The target is ribosome-recycling factor from Shewanella halifaxensis.

Target sequence: MINEIKSDAQTRMDKCVESTKTQMAKVRTGRAHPSLLDTIQVPYYGSLTPLKQVASVSIGDARTLTVSVFDRTMIAAVEKAIMSSDLGLNPMSAGATIRIPLPALTEERRKDLIKVVRAEAENGRIAIRNVRRDANSNVKELEKEKECTEDDVRRSEDDVQKLTDAHIKLVDDVLAAKEKELMEF

Starting binder: GEDEEDEEDEEDGEERRRIMEIYRSMFKFLGDEPEEGHAKLMELHNTGNEKERKVINRLMLLKLLLSQ

Co-folded model of the target and the binder:
């Protein structure tokens, strides 16, 4: 009864750690996607219009974006909207085309990336704590049904806490390894 | 965790939750669920305050920088 609850908690916590590992491995430079500029709005006839409705965004050279503006009269407005977007981009016009050199991967941007992966690690730790809460609740239910003693509850809670601490440490190790990878990237 | 006895108000707690959601949505965008992550980031951008929009704009470039 209690041993089954603890065994289930172990299995579920193992899955939480594996999920965190799997999710961290998926953070990669997948296919380049021009949608990164989708948050940019451009004034068009007195209303704000999404950039993608007035221009085509593509990956130019290896380290540039190319924005091909559909209507040449909009080039200045598009360029200004990109400039003021807080993305740290310095657009350069050439005809109906705007070239945007990609900024370097600075220390500040690496810190942002680390914040992103830390948020996922916290999600993993929360999942582990939820497993702990479920296990402790199930053991307390057994006590109410007189299938175990108060001493059994206390020992079980201690054992489940040790499981929790061990699995939180495993998530922290996964995070530390990913942080190191990202700092060396 | 630390049990913080701050002067917590609802707006501070909501801001923290929204910022965490921005980071988690960005994680999805960088990873295996880019369409879902992108859609959530756009929703948070559209409903966010100036600070949140600036955070999202700043993060959006990470996807491209990690390409290749």

All structures and effects here come from a prediction model, not from measurement, and real binding may differ.

## Mutant 1: H38W+H45F+N57Q

We begin with binder H38, which touches target S35 and hydrogen-bonds to target D38. Binder H45 rests on target T39, while N57 hydrogen-bonds to that threonine and touches target L87. With all three changed, predicted affinity stays about level, so we keep the parent. The replacements still reach target D38 and T39, which may explain the tolerance.

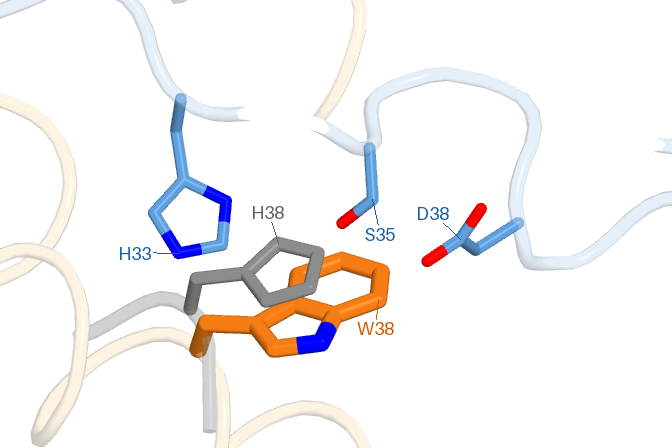
H38W beside target H33, S35 and D38, with the old side chain gray, the new one orange and target residues blue. Dashes in these pictures mark polar contacts in a single prediction; only those that persist from model to model count as bonds in the text.

## Mutant 2: K28R+F29M+L64A

Binder K28 has no stable partner and F29 only grazes target S35, but L64 nestles against target L36, I59, L65 and L102. We get a slight predicted gain, and this mutant becomes the parent. R28 and M29 remain peripheral, and A64 keeps only target L36. Leucine's bulk seems dispensable here, though we cannot credit any single change.

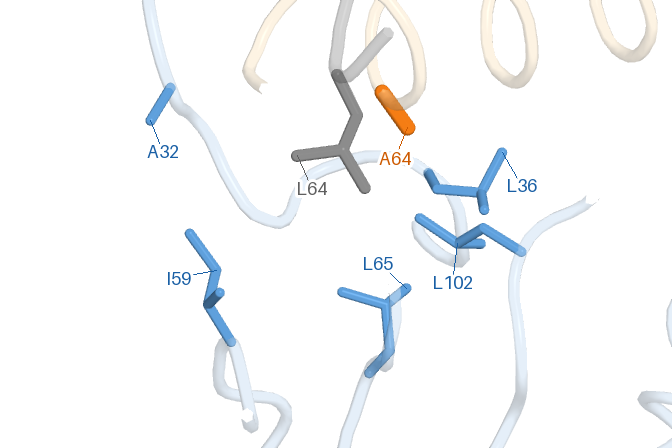
L64A among target A32, L36, I59, L65 and L102.

## Mutant 3: G31T

In a binder loop, G31 makes a backbone hydrogen bond to target R31. Threonine leaves predicted affinity essentially unchanged, and the parent stays. T31 touches target K26 and V27 but gives up the hydrogen bond, perhaps an even trade.

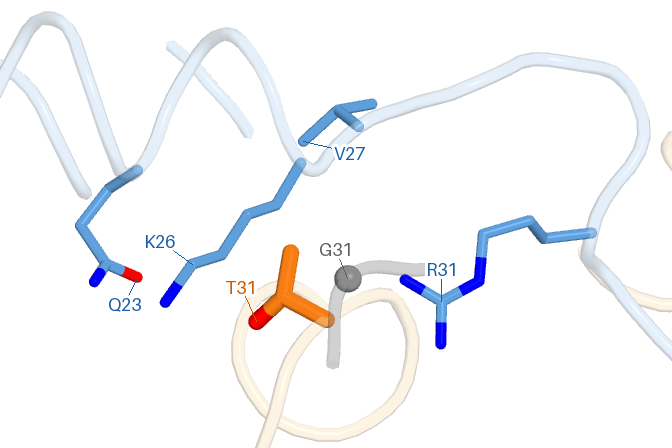
G31T near target K26, V27 and R31.

## Mutant 4: D32E+E33D

Next door, binder D32 forms a salt bridge with target K26, while E33 has no lasting contact. Swapping the two acids gives a comparable predicted binder, which is not kept. E32 only brushes target Q23 and K26, so that particular salt bridge appears optional.

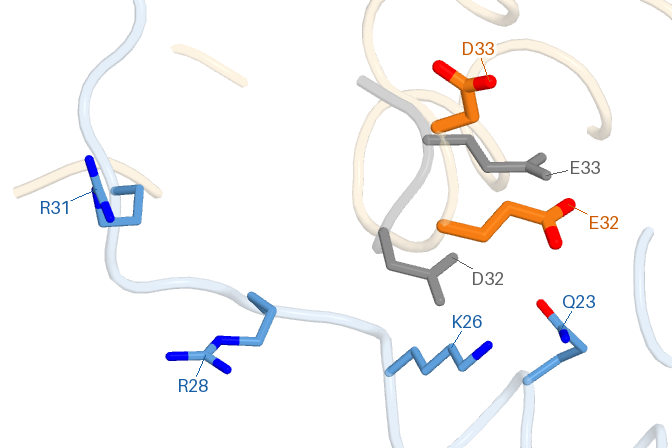
D32E+E33D near target Q23, K26, R28 and R31.

## Mutant 5: D32L

Now the same aspartate, the partner of target K26, becomes leucine. Predicted affinity falls sharply, and we keep D32. The model can no longer place the binder reliably. Since glutamate is tolerated without the bridge, the loop probably needs negative charge, or at least polarity, more than one exact contact.

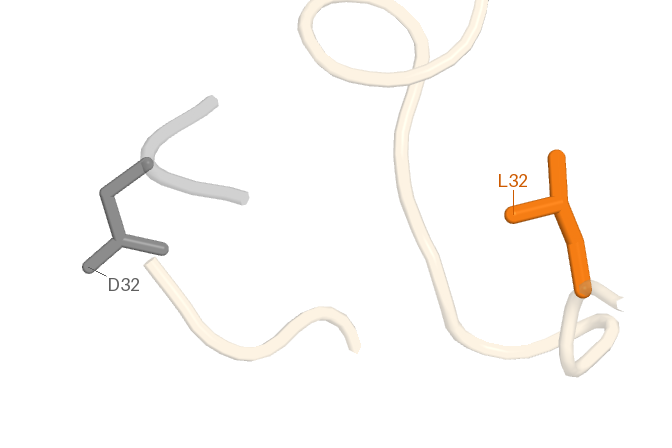
D32L, with the parent laid onto the mutant's pose.

## Mutant 6: L65I

On the binder's third helix, L65 lies against target L102, P103 and L105. With isoleucine, predicted affinity rises, and we carry the change forward. I65 keeps target P103 and L105 and reaches R109, while binder A64 picks up target L102. Isoleucine is similarly hydrophobic but branches nearer the backbone, a shape that may fit this target loop better.

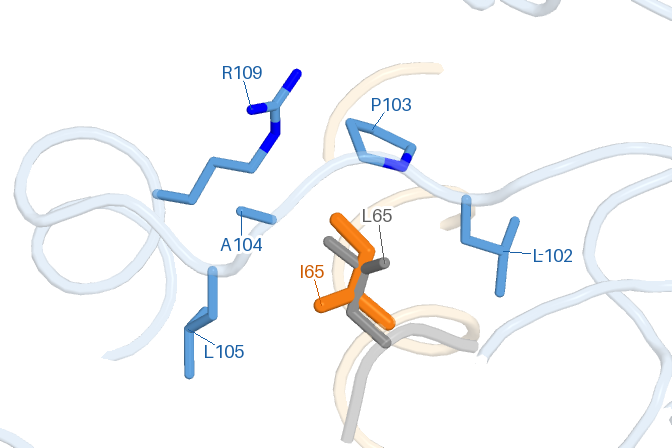
L65I against target L102, P103, L105 and R109.

## Mutant 7: F27I+M42L+M60Q

Binder F27, on the first helix, sits among target Q23, M24, V27, V116, V117 and E120. Binder M42 touches target D38 and T39, and M60 touches target S35 and L36. This is a far poorer predicted binder, and it is dropped. No dependable arrangement of the complex emerges. Losing a ring that spans two target helices is a plausible cause, but either methionine change could contribute.

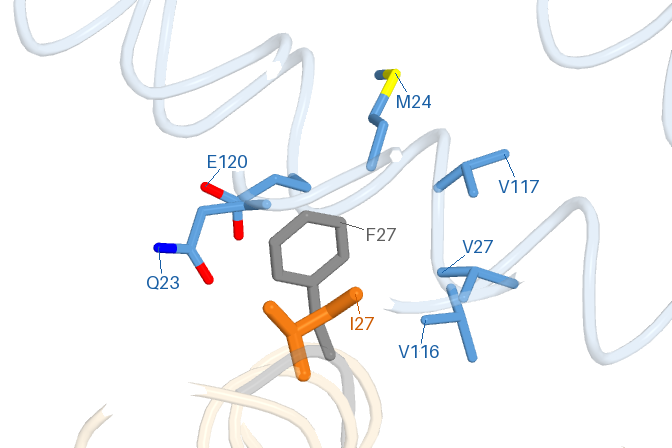
F27I amid target Q23, M24, V27, V116, V117 and E120.

## Mutant 8: R24I+M42N+N57S

Binder R24 leans on target A119 and N123, M42 on target D38 and T39, and N57 on target T39 and L87. The predicted loss is large, so the parent stands. I24 keeps arginine's neighbors, but N42 and S57 lose their hold and the binder shifts. These shorter polar side chains probably cannot reach the patch around target T39, although we cannot separate the three effects.

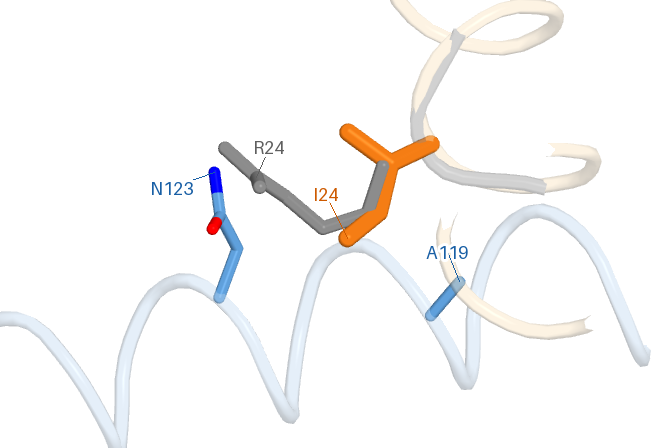
R24I beside target A119 and N123, with the parent laid onto the mutant's pose.

## Mutant 9: H38Y+V55I

Binder H38, on the second helix, hydrogen-bonds to target D38, and binder V55 makes no regular contact. Predicted affinity probably falls, and neither change is kept. Y38 retains the bond and adds another to target K52, while I55 stays uninvolved. Binder I65 loses target R109, but the contacts offer no clear explanation.

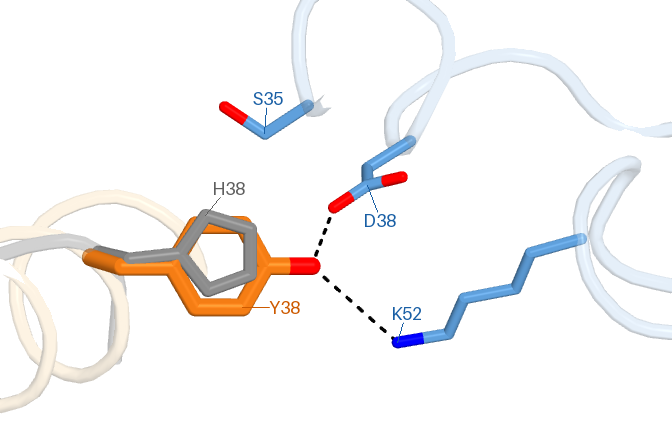
H38Y with target S35, D38 and K52.

## Mutant 10: M60L+A64F+L66V

Back on the third helix, binder M60 touches target S35 and L36, A64 touches target L36 and L102, and L66 meets target T29, L105, L113 and F185. The result is a predicted loss, and the parent remains. F64 adds target L65, but L60 loses target S35, and V66 loses target L113 and F185 while gaining a backbone hydrogen bond to target G30. Valine may be too short for that hydrophobic patch, or phenylalanine too bulky nearby.

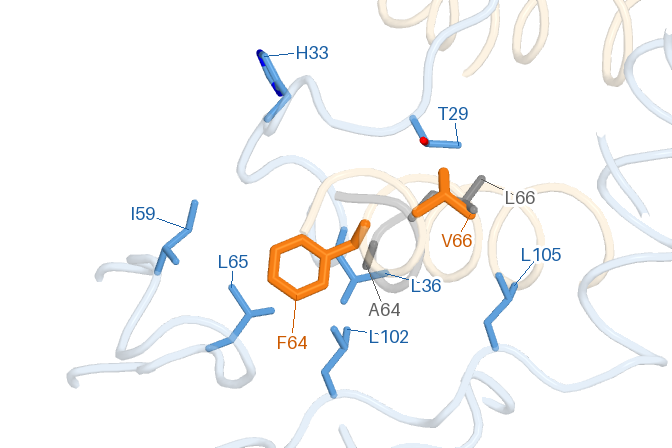
A64F+L66V near target T29, L36, L65, L102 and L105.

## Mutant 11: Y23D+R24S

Binder Y23 covers target K115 and V116, and R24 lies along target A119 and N123. Changing both makes a poorer predicted binder, which we leave behind. D23 keeps only target V116, and S24 only a hydrogen bond to target N123. The likely cost is coverage, since short polar side chains bury less of this target helix.

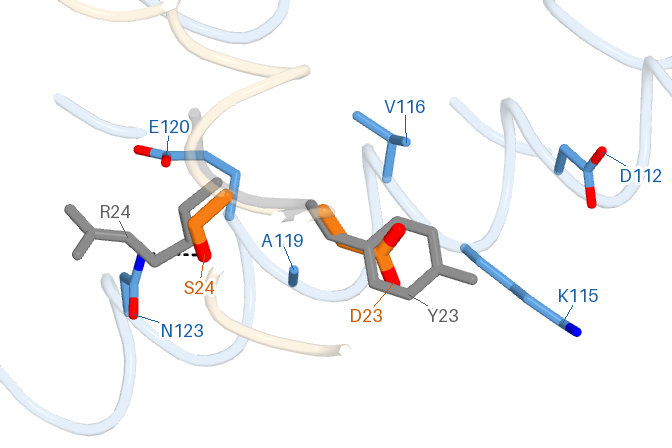
Y23D+R24S facing target K115, V116, A119 and N123.

## Mutant 12: G31T+P34E

In the current parent, G31 just skims target K26 and V27, and P34, early in the second helix, has no settled partner. Predicted affinity rises, giving us a new parent. T31 touches target K26 and makes a backbone hydrogen bond to target R31, while E34 meets target H33. Recall that G31T alone is neutral in an earlier parent. That points to P34E or the combination, perhaps through the added contact or a backbone freed from proline's constraint.

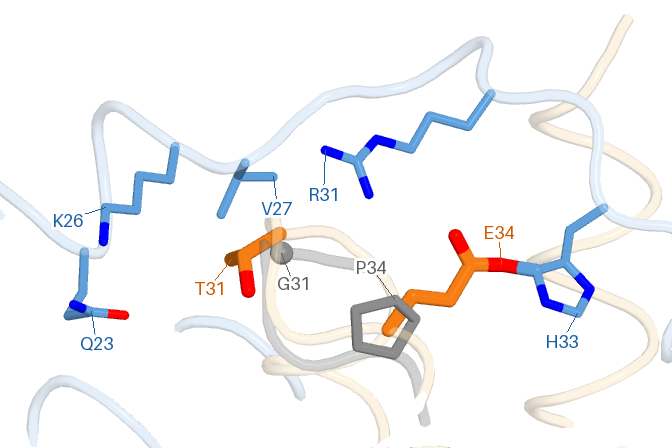
G31T+P34E near target K26, V27, R31 and H33.

## Mutant 13: F27A+M60H+L61F

Binder F27 fills the site around target M24, V27 and V116. Binder M60 touches target S35 and L36, and L61 touches target L36 and P103. Here we see a large predicted loss, and the mutant is discarded. Its placement on the target is too uncertain to read contacts. Alanine would leave the ring's site largely empty, but both mutants that replace F27 also replace M60, so the blame remains shared.

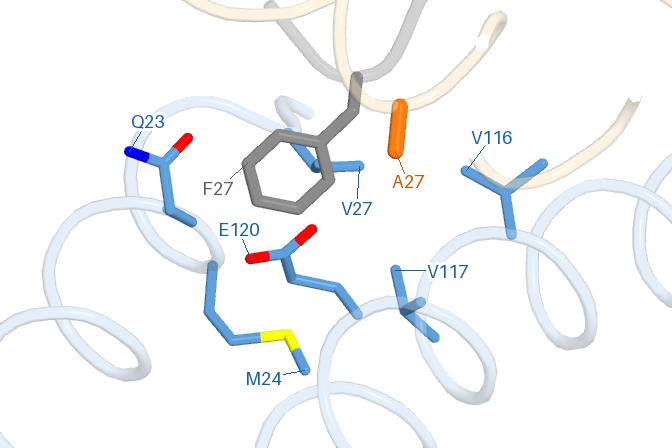
F27A amid target Q23, M24, V27, V116, V117 and E120.

## Mutant 14: M20N+M26V

On the first helix, binder M20 contacts target A119 and E122, and M26 contacts target V116. Predicted affinity hardly moves, so both methionines stay. V26 still reaches target V116, while N20 only grazes target A119. Neither position appears to require a long side chain.

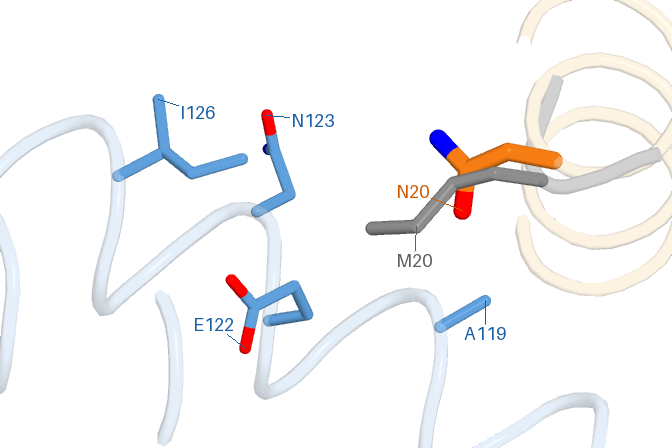
M20N near target A119, E122, N123 and I126.

## Mutant 15: G1Y+D3E+A64G

Binder G1 and D3 have no persistent contacts, whereas A64 sits against target L36 and L102. Predicted affinity falls, and the parent is retained. Y1 reaches target R132 and Q161, E3 remains free, and G64 keeps only a faint touch on target L102. Glycine removes a packing methyl group and tends to loosen helices, a plausible explanation, though the N-terminal changes may matter too.

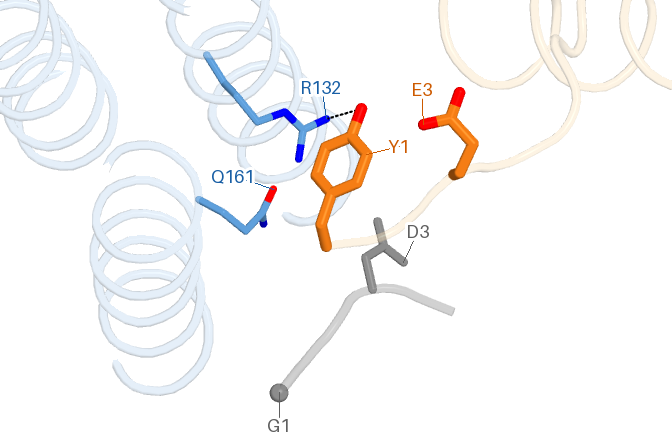
G1Y+D3E near target R132 and Q161, with the parent laid onto the mutant's pose.

## What the predictions favor

The best design carries K28R+F29M+G31T+P34E+L64A+L65I and is a far better predicted binder than the starting one.

Its sequence: GEDEEDEEDEEDGEERRRIMEIYRSMFRMLTDEEEEGHAKLMELHNTGNEKERKVINRLMLLKAILSQ

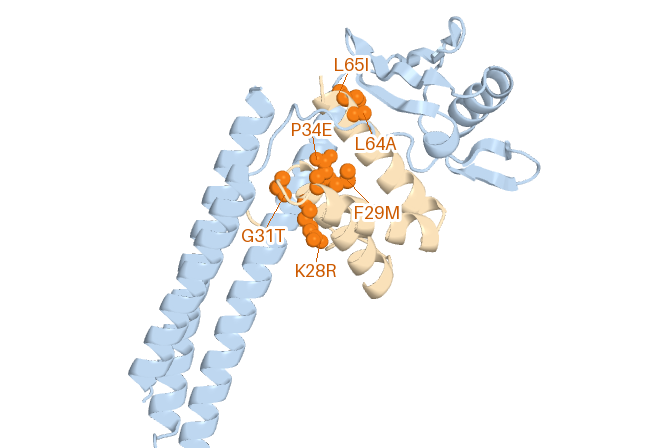
The whole complex, with the target pale blue, the binder pale orange and side chains that differ from the start as orange spheres.

So what does this target want? The predictions favor a hydrophobic center with polar edges. On the binder's first helix, aromatic F27 sits between two target helices, supported by the large side chains of Y23 and R24. On the third, M60, L61, L62 and L66 supply nonpolar packing, and R58 pairs with target D112. Isoleucine at binder position 65 is the one gain traced to a single change, and alanine seems sufficient at 64.

At the binder's edges, the predictions favor an acid at 32, T31 together with E34, and enough reach at 42 and 57 to meet the target around T39 and L87. They argue against leucine at 32. Less certainly, because these changes come in combinations, they also argue against replacing F27 or M60, shortening 23, 24 or 66, and putting glycine or phenylalanine at 64.